The starting design is a 71-residue helical minibinder that lays its second and third helices across strands and neighbouring helices of its target, Activator of basal transcription 1 from Endopterygota. All complexes here are computer models, and all outcomes are predicted from them rather than measured.

Target sequence: MTQENNELTDVEPIVTNQGSKRPPKRGIIYLSTIPPYMNVSKIREVFGEYGQLGRVYLQLADPESTLEKKKKRNIAKKFTEGWVEFERKSIAKKVAGLLNNTQVNNRKKSKQYDYIWNIKYLSNFKWTHLHERLAYEKAARRQKLRAEIQLAKKRLTSSQQT

Starting design: NSELERLRIAFLNAAKYNLLSDDEFLIMYKQLQDAIQEAIMETGSEEEIDRLFDQMEYMQLVYEKAMERNQ

The predicted pose of the binder on its target:
Amino acid sequence: MTQENNELTDVEPIVTNQGSKRPPKRGIIYLSTIPPYMNVSKIREVFGEYGQLGRVYLQLADPESTLEKKKKRNIAKKFTEGWVEFERKSIAKKVAGLLNNTQVNNRKKSKQYDYIWNIKYLSNFKWTHLHERLAYEKAARRQKLRAEIQLAKKRLTSSQQT
Amino acid sequence: NSELERLRIAFLNAAKYNLLSDDEFLIMYKQLQDAIQEAIMETGSEEEIDRLFDQMEYMQLVYEKAMERNQ
Repeated sequence: MTQENNELTDVEPIVTNQGSKRPPKRGIIYLSTIPPYMNVSKIREVFGEYGQLGRVYLQLADPESTLEKKKKRNIAKKFTEGWVEFERKSIAKKVAGLLNNTQVNNRKKSKQYDYIWNIKYLSNFKWTHLHERLAYEKAARRQKLRAEIQLAKKRLTSSQQT
Repeated sequence: NSELERLRIAFLNAAKYNLLSDDEFLIMYKQLQDAIQEAIMETGSEEEIDRLFDQMEYMQLVYEKAMERNQ
């Protein structure tokens, strides 16, 4: 019962080479298409082979077909685009150059056989810029909607003058 | 706020206890992603924004693990 090994105290060598690990600045790649049958875990597997990853974000497609089809099973399960952060920007640059315009899967029977990676390295882009982009786009849609409503009100008022 | 927390708890329970069909679970996941995006838009704190993005990825991984078990 007390076969508690002292292996925990053997960690002194793994104390970790504290002299070598500070990664440089992070880099982000943008995937303008996401192949079918992809998810965050598989994206991490593919790109994690090249280096340590930070955050991954995949944007879900809108379930717009519910308006047309009245079927819940037609909810989109696919992603439209994505961002992958690397701990080292040099690796992000290399990955984008290496994989862009290459086959996702070269096996002829794969459901991804006809798909090609579309990858860009985003220079001078940080993960915080992603949230600002999302916020800006949402605000812009709300302002555009308000402007369309005001225009419709003007049109209605003008048509009632005579 | 309390609506995001309520959605988060419901989503985690649905994943943990397998409460929803695949289609229903996808809808709940999309609702949660949208709610987190809304919270990100409304906060003024970079630290909270970072925390919300971490929560976003965690929810994506929870969804994926739950879907793997439901096959």

The binder's second helix runs from target Leu60 past Tyr57 to His131, Ala135 and Lys138. Its third helix sets Phe53 against target Trp127, Leu130 and His131, then continues past target Arg55 to Val40 and Ser41. Every swap below is in the binder.

Binder Met41, in the second helix, rests against target Ala135 and Lys138. What does Met41Ile do?

Result: The swap is predicted to be advantageous, and this variant becomes the current lead. Ile41 keeps the contact with target Ala135. A stiffer hydrophobic side chain may suit this helical surface, though the contacts alone do not explain the gain.

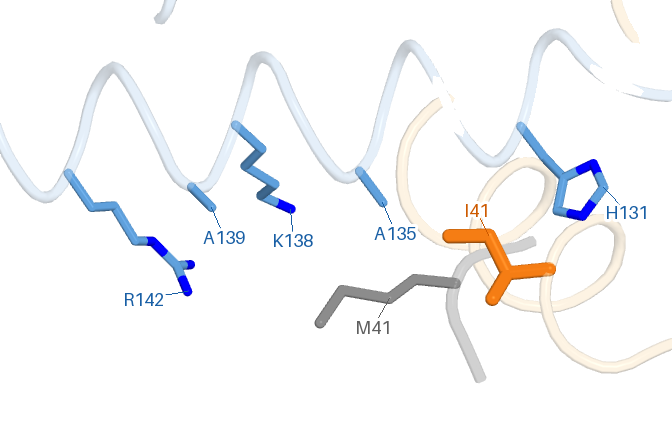
Met41Ile near target Ala135 and Lys138, with the old side chain gray, the new one orange and target residues blue. These views use one predicted model apiece and draw its polar contacts as dashes; some don't hold up in repeat predictions, and the text doesn't count them.

In the third helix, binder Asp50 forms a salt bridge with target Arg55, and binder Met56 leans on target Tyr57. How do Asp50Met and Met56Asn fare together?

Result: The variant scores far below the current lead and has no reliable placement on the target. Losing the charge pair, the hydrophobic cover on the tyrosine, or both could be responsible.

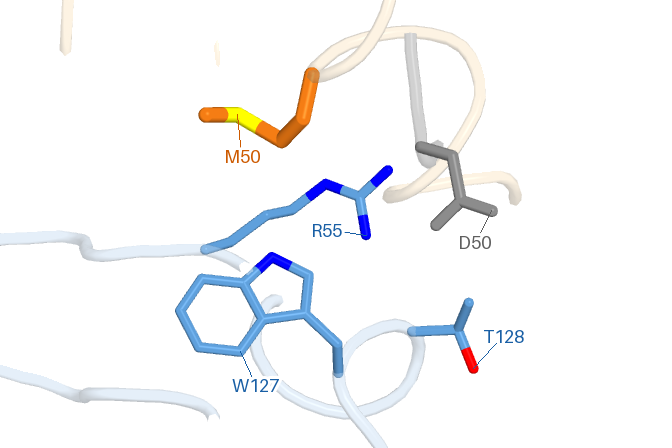
Asp50Met, overlaid on the earlier pose, near target Arg55, Trp127 and Thr128.

Binder Glu64 touches target Asn39 and hydrogen-bonds to the Ser41 side chain and the backbone of Val40 and Ser41. What follows from Glu64Lys?

Result: Predicted affinity decreases sharply, and no clear binding mode emerges. Target Val40 and Ser41 begin a helix, where exposed backbone NH groups favor a negative hydrogen-bond acceptor. Glutamate probably caps that helix, which lysine cannot do.

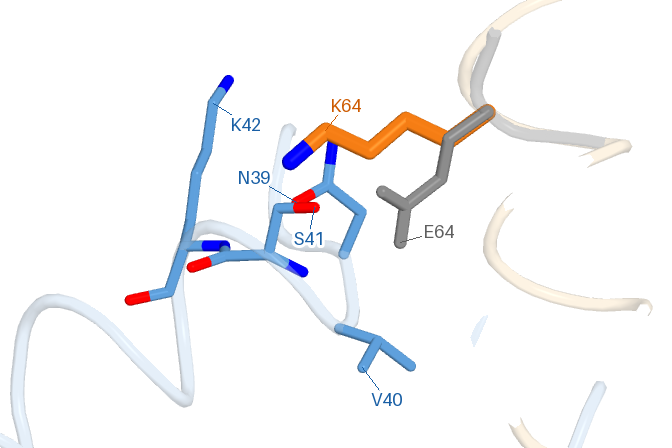
Glu64Lys, overlaid on the earlier pose, near target Asn39, Val40 and Ser41.

Binder Ile41 sits against target Ala135. What happens with Ile41Gln?

Result: This is a much poorer predicted binder, with an uncertain position on the target. A polar amide probably suits this nonpolar spot less well than isoleucine or methionine does.

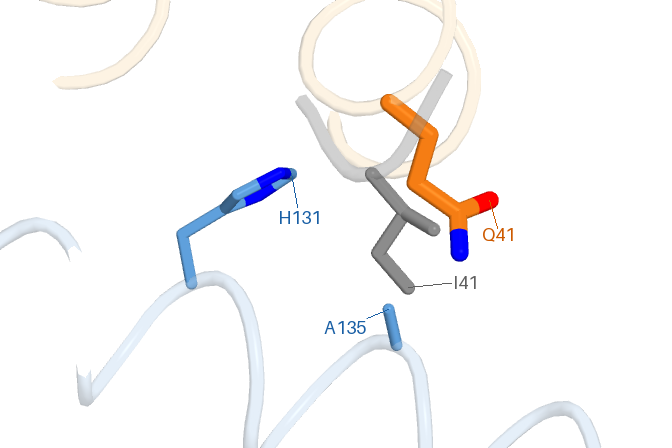
Ile41Gln beside target His131 and Ala135.

Binder Glu46 touches target Thr128, while Glu64, at the other end of the third helix, bonds to target Val40 and Ser41. What comes of Glu46Lys with Glu64Arg?

Result: The pair is predicted to be severely damaging, and no dependable complex forms in the model. Loss of the helix cap is a plausible cause, but the two swaps cannot be separated here.

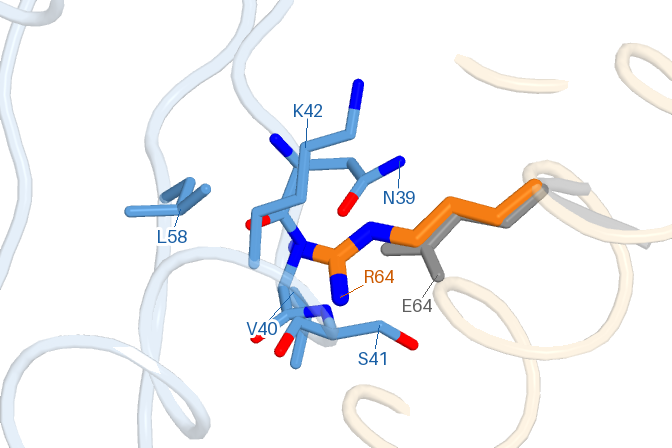
Glu64Arg, overlaid on the earlier pose, near target Asn39, Val40 and Ser41.

Binder Gln60 lies against target Val40, and binder Glu46 against target Thr128. How does the design respond to Glu46Ser plus Gln60Trp?

Result: It scores far below the current lead, without a settled pose. Tryptophan may be too bulky for the space beside target Val40, although the serine could also contribute.

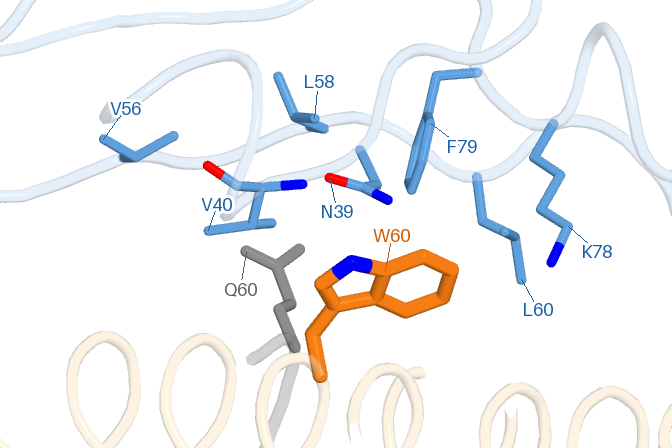
Gln60Trp among target Val40, Leu58 and Phe79.

Binder Ile49 contacts target His131, and binder Glu64 bonds to target Val40 and Ser41. What do Ile49Lys and Glu64Leu do together?

Result: Predicted affinity decreases steeply, and the binder cannot be placed with confidence. Leucine's side chain makes no hydrogen bonds, and lysine brings charge to a packing position. Either might explain the loss.

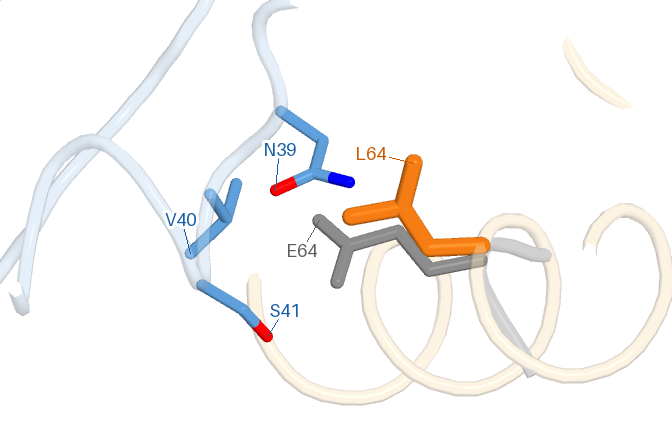
Glu64Leu, overlaid on the earlier pose, near target Asn39, Val40 and Ser41.

With binder Glu64 still meeting target Asn39, Val40 and Ser41, what is the effect of Glu64Pro?

Result: The swap is predicted to be highly damaging and leaves the complex unresolved. Proline lacks the capping carboxylate and probably also distorts the binder's own helix.

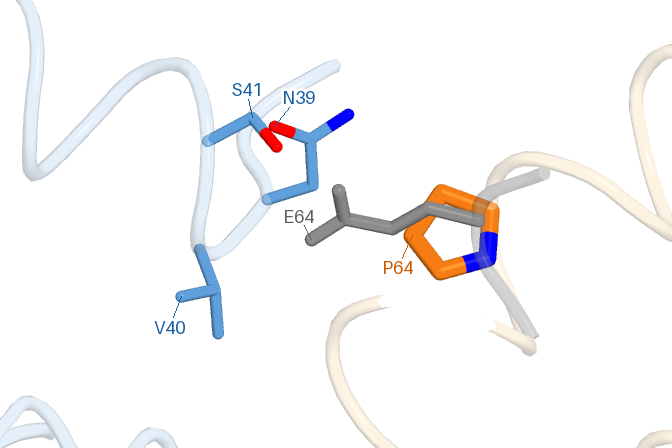
Glu64Pro, overlaid on the earlier pose, near target Asn39, Val40 and Ser41.

Binder Asp50 pairs with target Arg55. Binder Glu57 touches target Val40, forms a salt bridge with Arg44 and hydrogen-bonds to the Val56 backbone. Where do Asp50Glu and Glu57Ile take the design?

Result: The variant scores above the current lead and replaces it. Glu50 only grazes target Thr128, while Ile57 settles against target Tyr57. Elsewhere, binder Glu38 gains a salt bridge to target Arg142, and binder Gln60 reaches target Val56 and Tyr57. This step alone cannot say which swap helps.

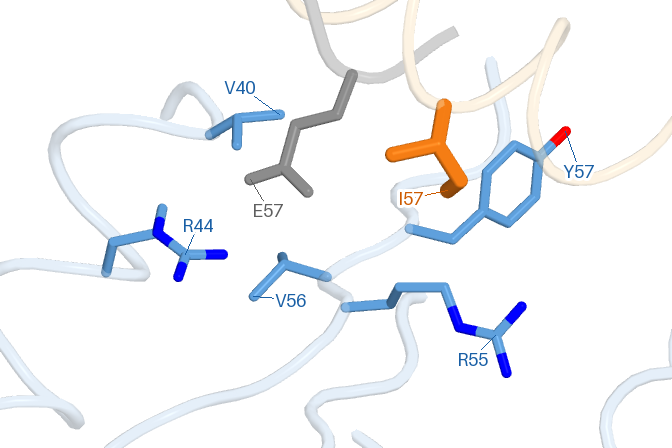
Glu57Ile near target Arg44, Val56 and Tyr57.

Binder Gln33, in the second helix, hydrogen-bonds to target Tyr57 and Gln59 and touches Leu60. How does Gln33Tyr fare?

Result: It is a much poorer predicted binder. Tyr33 lies against target Tyr57 and Leu60 and keeps the bond to Tyr57, but loses the one to Gln59. Binder Gln60 also lets go of target Val56 and Tyr57, so the ring may shift how this version of the binder sits.

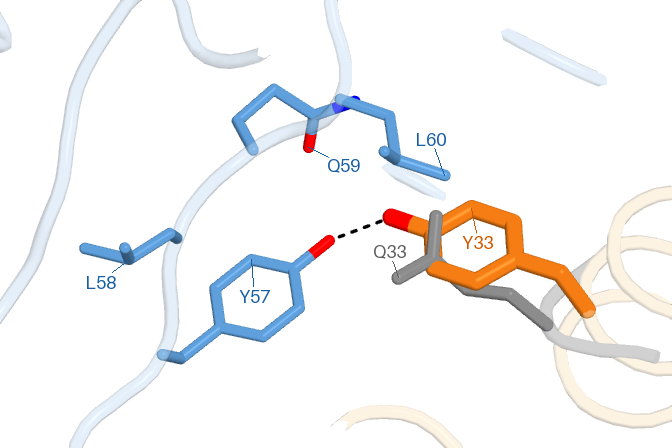
Gln33Tyr beside target Tyr57, Gln59 and Leu60.

Binder Ile57 rests on target Tyr57. What does Ile57Glu do?

Result: Predicted affinity increases, and this becomes the current lead. Glu57 again pairs with target Arg44, bonds to the Val56 backbone and touches Val40, which probably outweighs isoleucine's packing. The design now differs from the Met41Ile lead only by Asp50Glu, so that swap is favorable by itself.

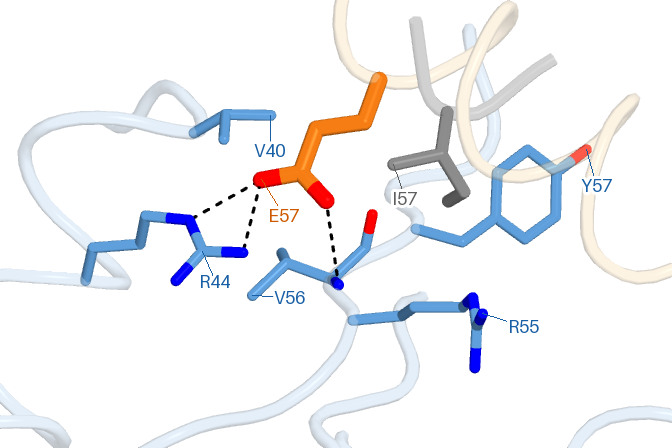
Ile57Glu near target Val40, Arg44 and Val56.

Binder Leu26 brushes target Leu60, Thr66 and Leu67, while binder Glu64 bonds to target Val40 and Ser41. What happens with Leu26Arg and Glu64Arg?

Result: The variant scores far below the current lead, and its docking is uncertain. This fits the earlier losses of the cap, though Leu26Arg is not tested alone.

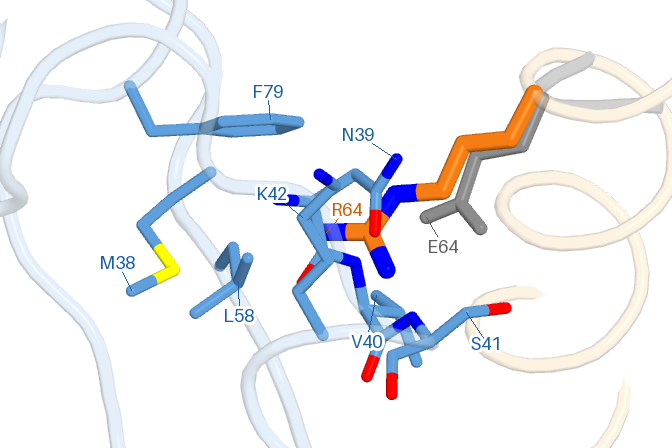
Glu64Arg, overlaid on the earlier pose, near target Val40, Ser41 and Lys42.

Binder Ile41 now contacts target Leu134, Ala135 and Lys138. How does Ile41Thr compare?

Result: It is a poorer predicted binder. Thr41 still reaches target Leu134 and Ala135, but not Lys138. Threonine is branched like isoleucine yet smaller and more polar, so it probably covers this patch less well.

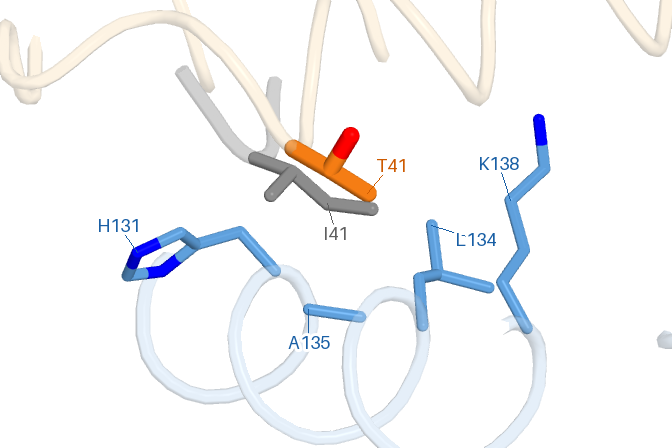
Ile41Thr beside target Leu134, Ala135 and Lys138.

Binder Lys30, in the second helix, lies against target Leu60 and Pro63. What comes of Lys30Glu?

Result: The swap is predicted to be tolerated, with about the same standing, and the current lead keeps Lys30. Glu30 touches target Pro63 but not Leu60. Charge seems to matter little here, although new salt bridges elsewhere, to target Lys138 and Arg142, could offset a loss.

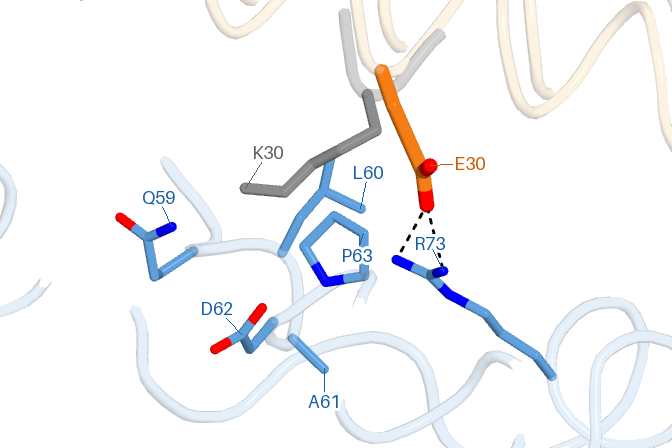
Lys30Glu near target Leu60 and Pro63.

Binder Gln60 touches target Val40 and hydrogen-bonds to the Leu58 backbone. What is the effect of Gln60Arg?

Result: Predicted affinity decreases greatly, with no trustworthy pose. As the tryptophan variant suggested, space may be limited here, and a positive charge may also be unwelcome on this basic surface.

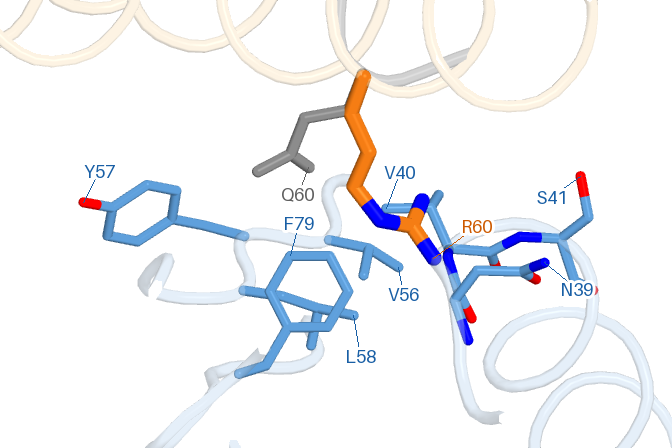
Gln60Arg, overlaid on the earlier pose, near target Val40, Tyr57 and Leu58.

Binder Gln33 bonds to target Gln59 and the Leu60 backbone, while binder Thr43, in a loop, has no lasting target contact. How do Gln33Tyr and Thr43Ala fare together?

Result: The pair is predicted to be advantageous, and both swaps enter the current lead. Tyr33 keeps those bonds, adds one to target Tyr57 and rests on Leu60. Ala43 just grazes target His131, which gains a hydrogen bond from the backbone of binder Ile40. Tyrosine fared badly earlier alongside binder Ile57 and Thr43, so the difference may come from Glu57, Ala43 or both.

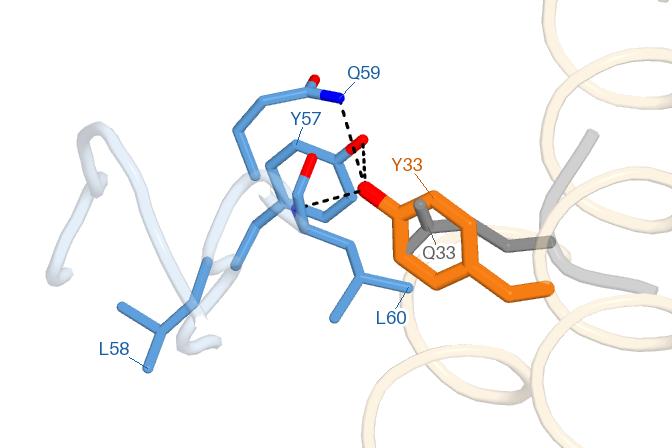
Gln33Tyr near target Tyr57, Leu58, Gln59 and Leu60.

Binder Glu57 pairs with target Arg44 and contacts Val40 and Val56. What follows from Glu57Lys?

Result: The variant scores far below the current lead and finds no well-defined position. Isoleucine here removed the salt bridge, whereas lysine probably adds repulsion from target Arg44 as well.

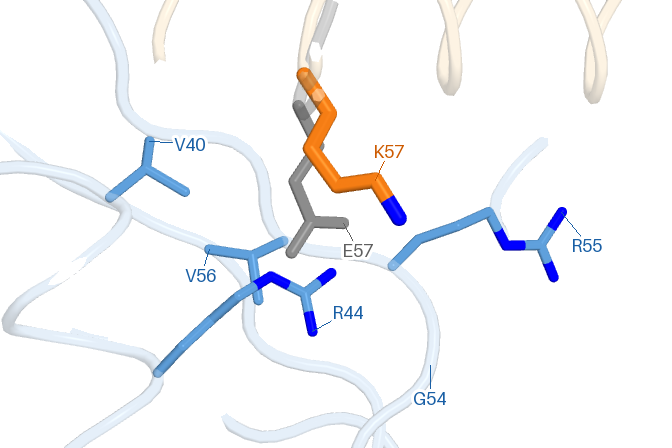
Glu57Lys near target Val40, Arg44 and Val56.

Binder Tyr33 hydrogen-bonds to target Tyr57, Gln59 and the Leu60 backbone. What does Tyr33Trp do?

Result: Predicted affinity is essentially unchanged, and Tyr33 stays. Trp33 presses against the same target residues without those bonds. Its broader ring, or a regained bond from binder Gln60 to the target Leu58 backbone, may compensate.

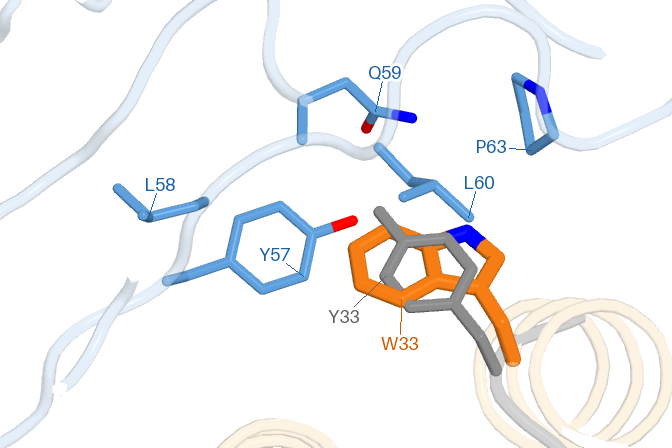
Tyr33Trp beside target Tyr57, Gln59 and Leu60.

Binder Glu64 touches target Asn39 and bonds to Val40 and Ser41. How does Glu64Gln compare?

Result: The swap is predicted to be damaging and is not kept. Gln64 still touches target Asn39 but loses the hydrogen bonds. Since glutamine nearly matches glutamate in shape, the charged carboxylate is probably what secures the cap.

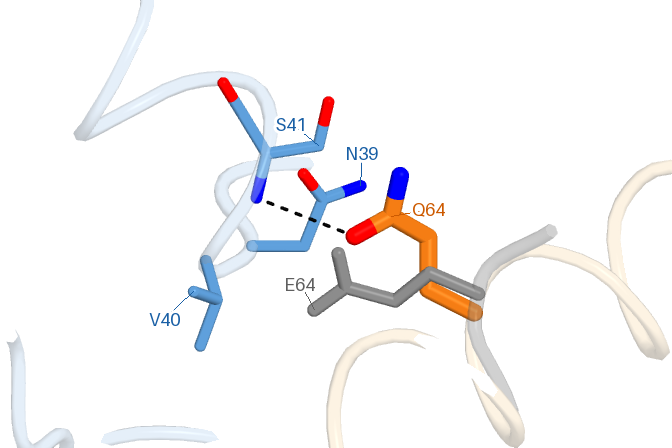
Glu64Gln near target Asn39, Val40 and Ser41.

The best design overall carries Gln33Tyr, Met41Ile, Thr43Ala and Asp50Glu. It is a far better predicted binder than the start, and its interface is modelled with confidence.

Final design: NSELERLRIAFLNAAKYNLLSDDEFLIMYKQLYDAIQEAIIEAGSEEEIERLFDQMEYMQLVYEKAMERNQ

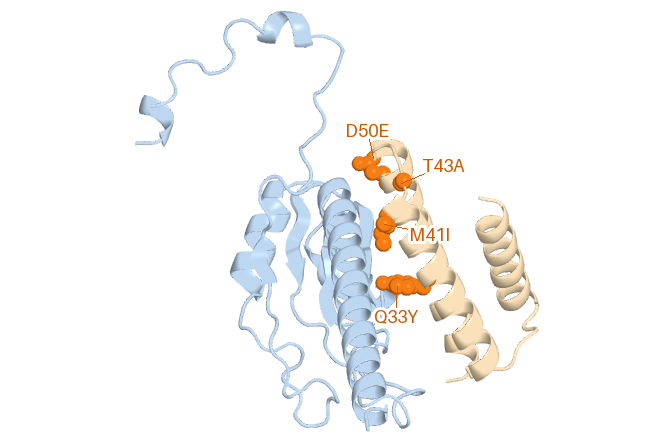
The whole final complex, with the target pale blue, the binder pale orange and side chains that differ from the start as orange spheres.

Against this target, the predictions favor an acidic face on the binder's third helix. Binder Glu64 caps the target helix at Val40 and Ser41, and even glutamine falls short there. Binder Glu57 pairs with target Arg44, while binder Glu50, preferred over aspartate, joins Asp54 in pairing with target Arg55 in the final model. Binder Gln60 fits beside target Val40. Binder Ile49, Phe53 and Met56 supply hydrophobic packing around target Tyr57, Trp127 and His131, although no step isolates their contributions.

On the second helix, the predictions favor hydrophobic isoleucine at binder position 41, facing target Leu134 and Ala135. Tyrosine or tryptophan serves at binder position 33 when Glu57 and Ala43 accompany it, and position 30 accepts either charge. They argue against positive side chains at binder positions 57, 60 and 64, added bulk at 60, polar residues at 41, and any swap that takes the carboxylate away from 64.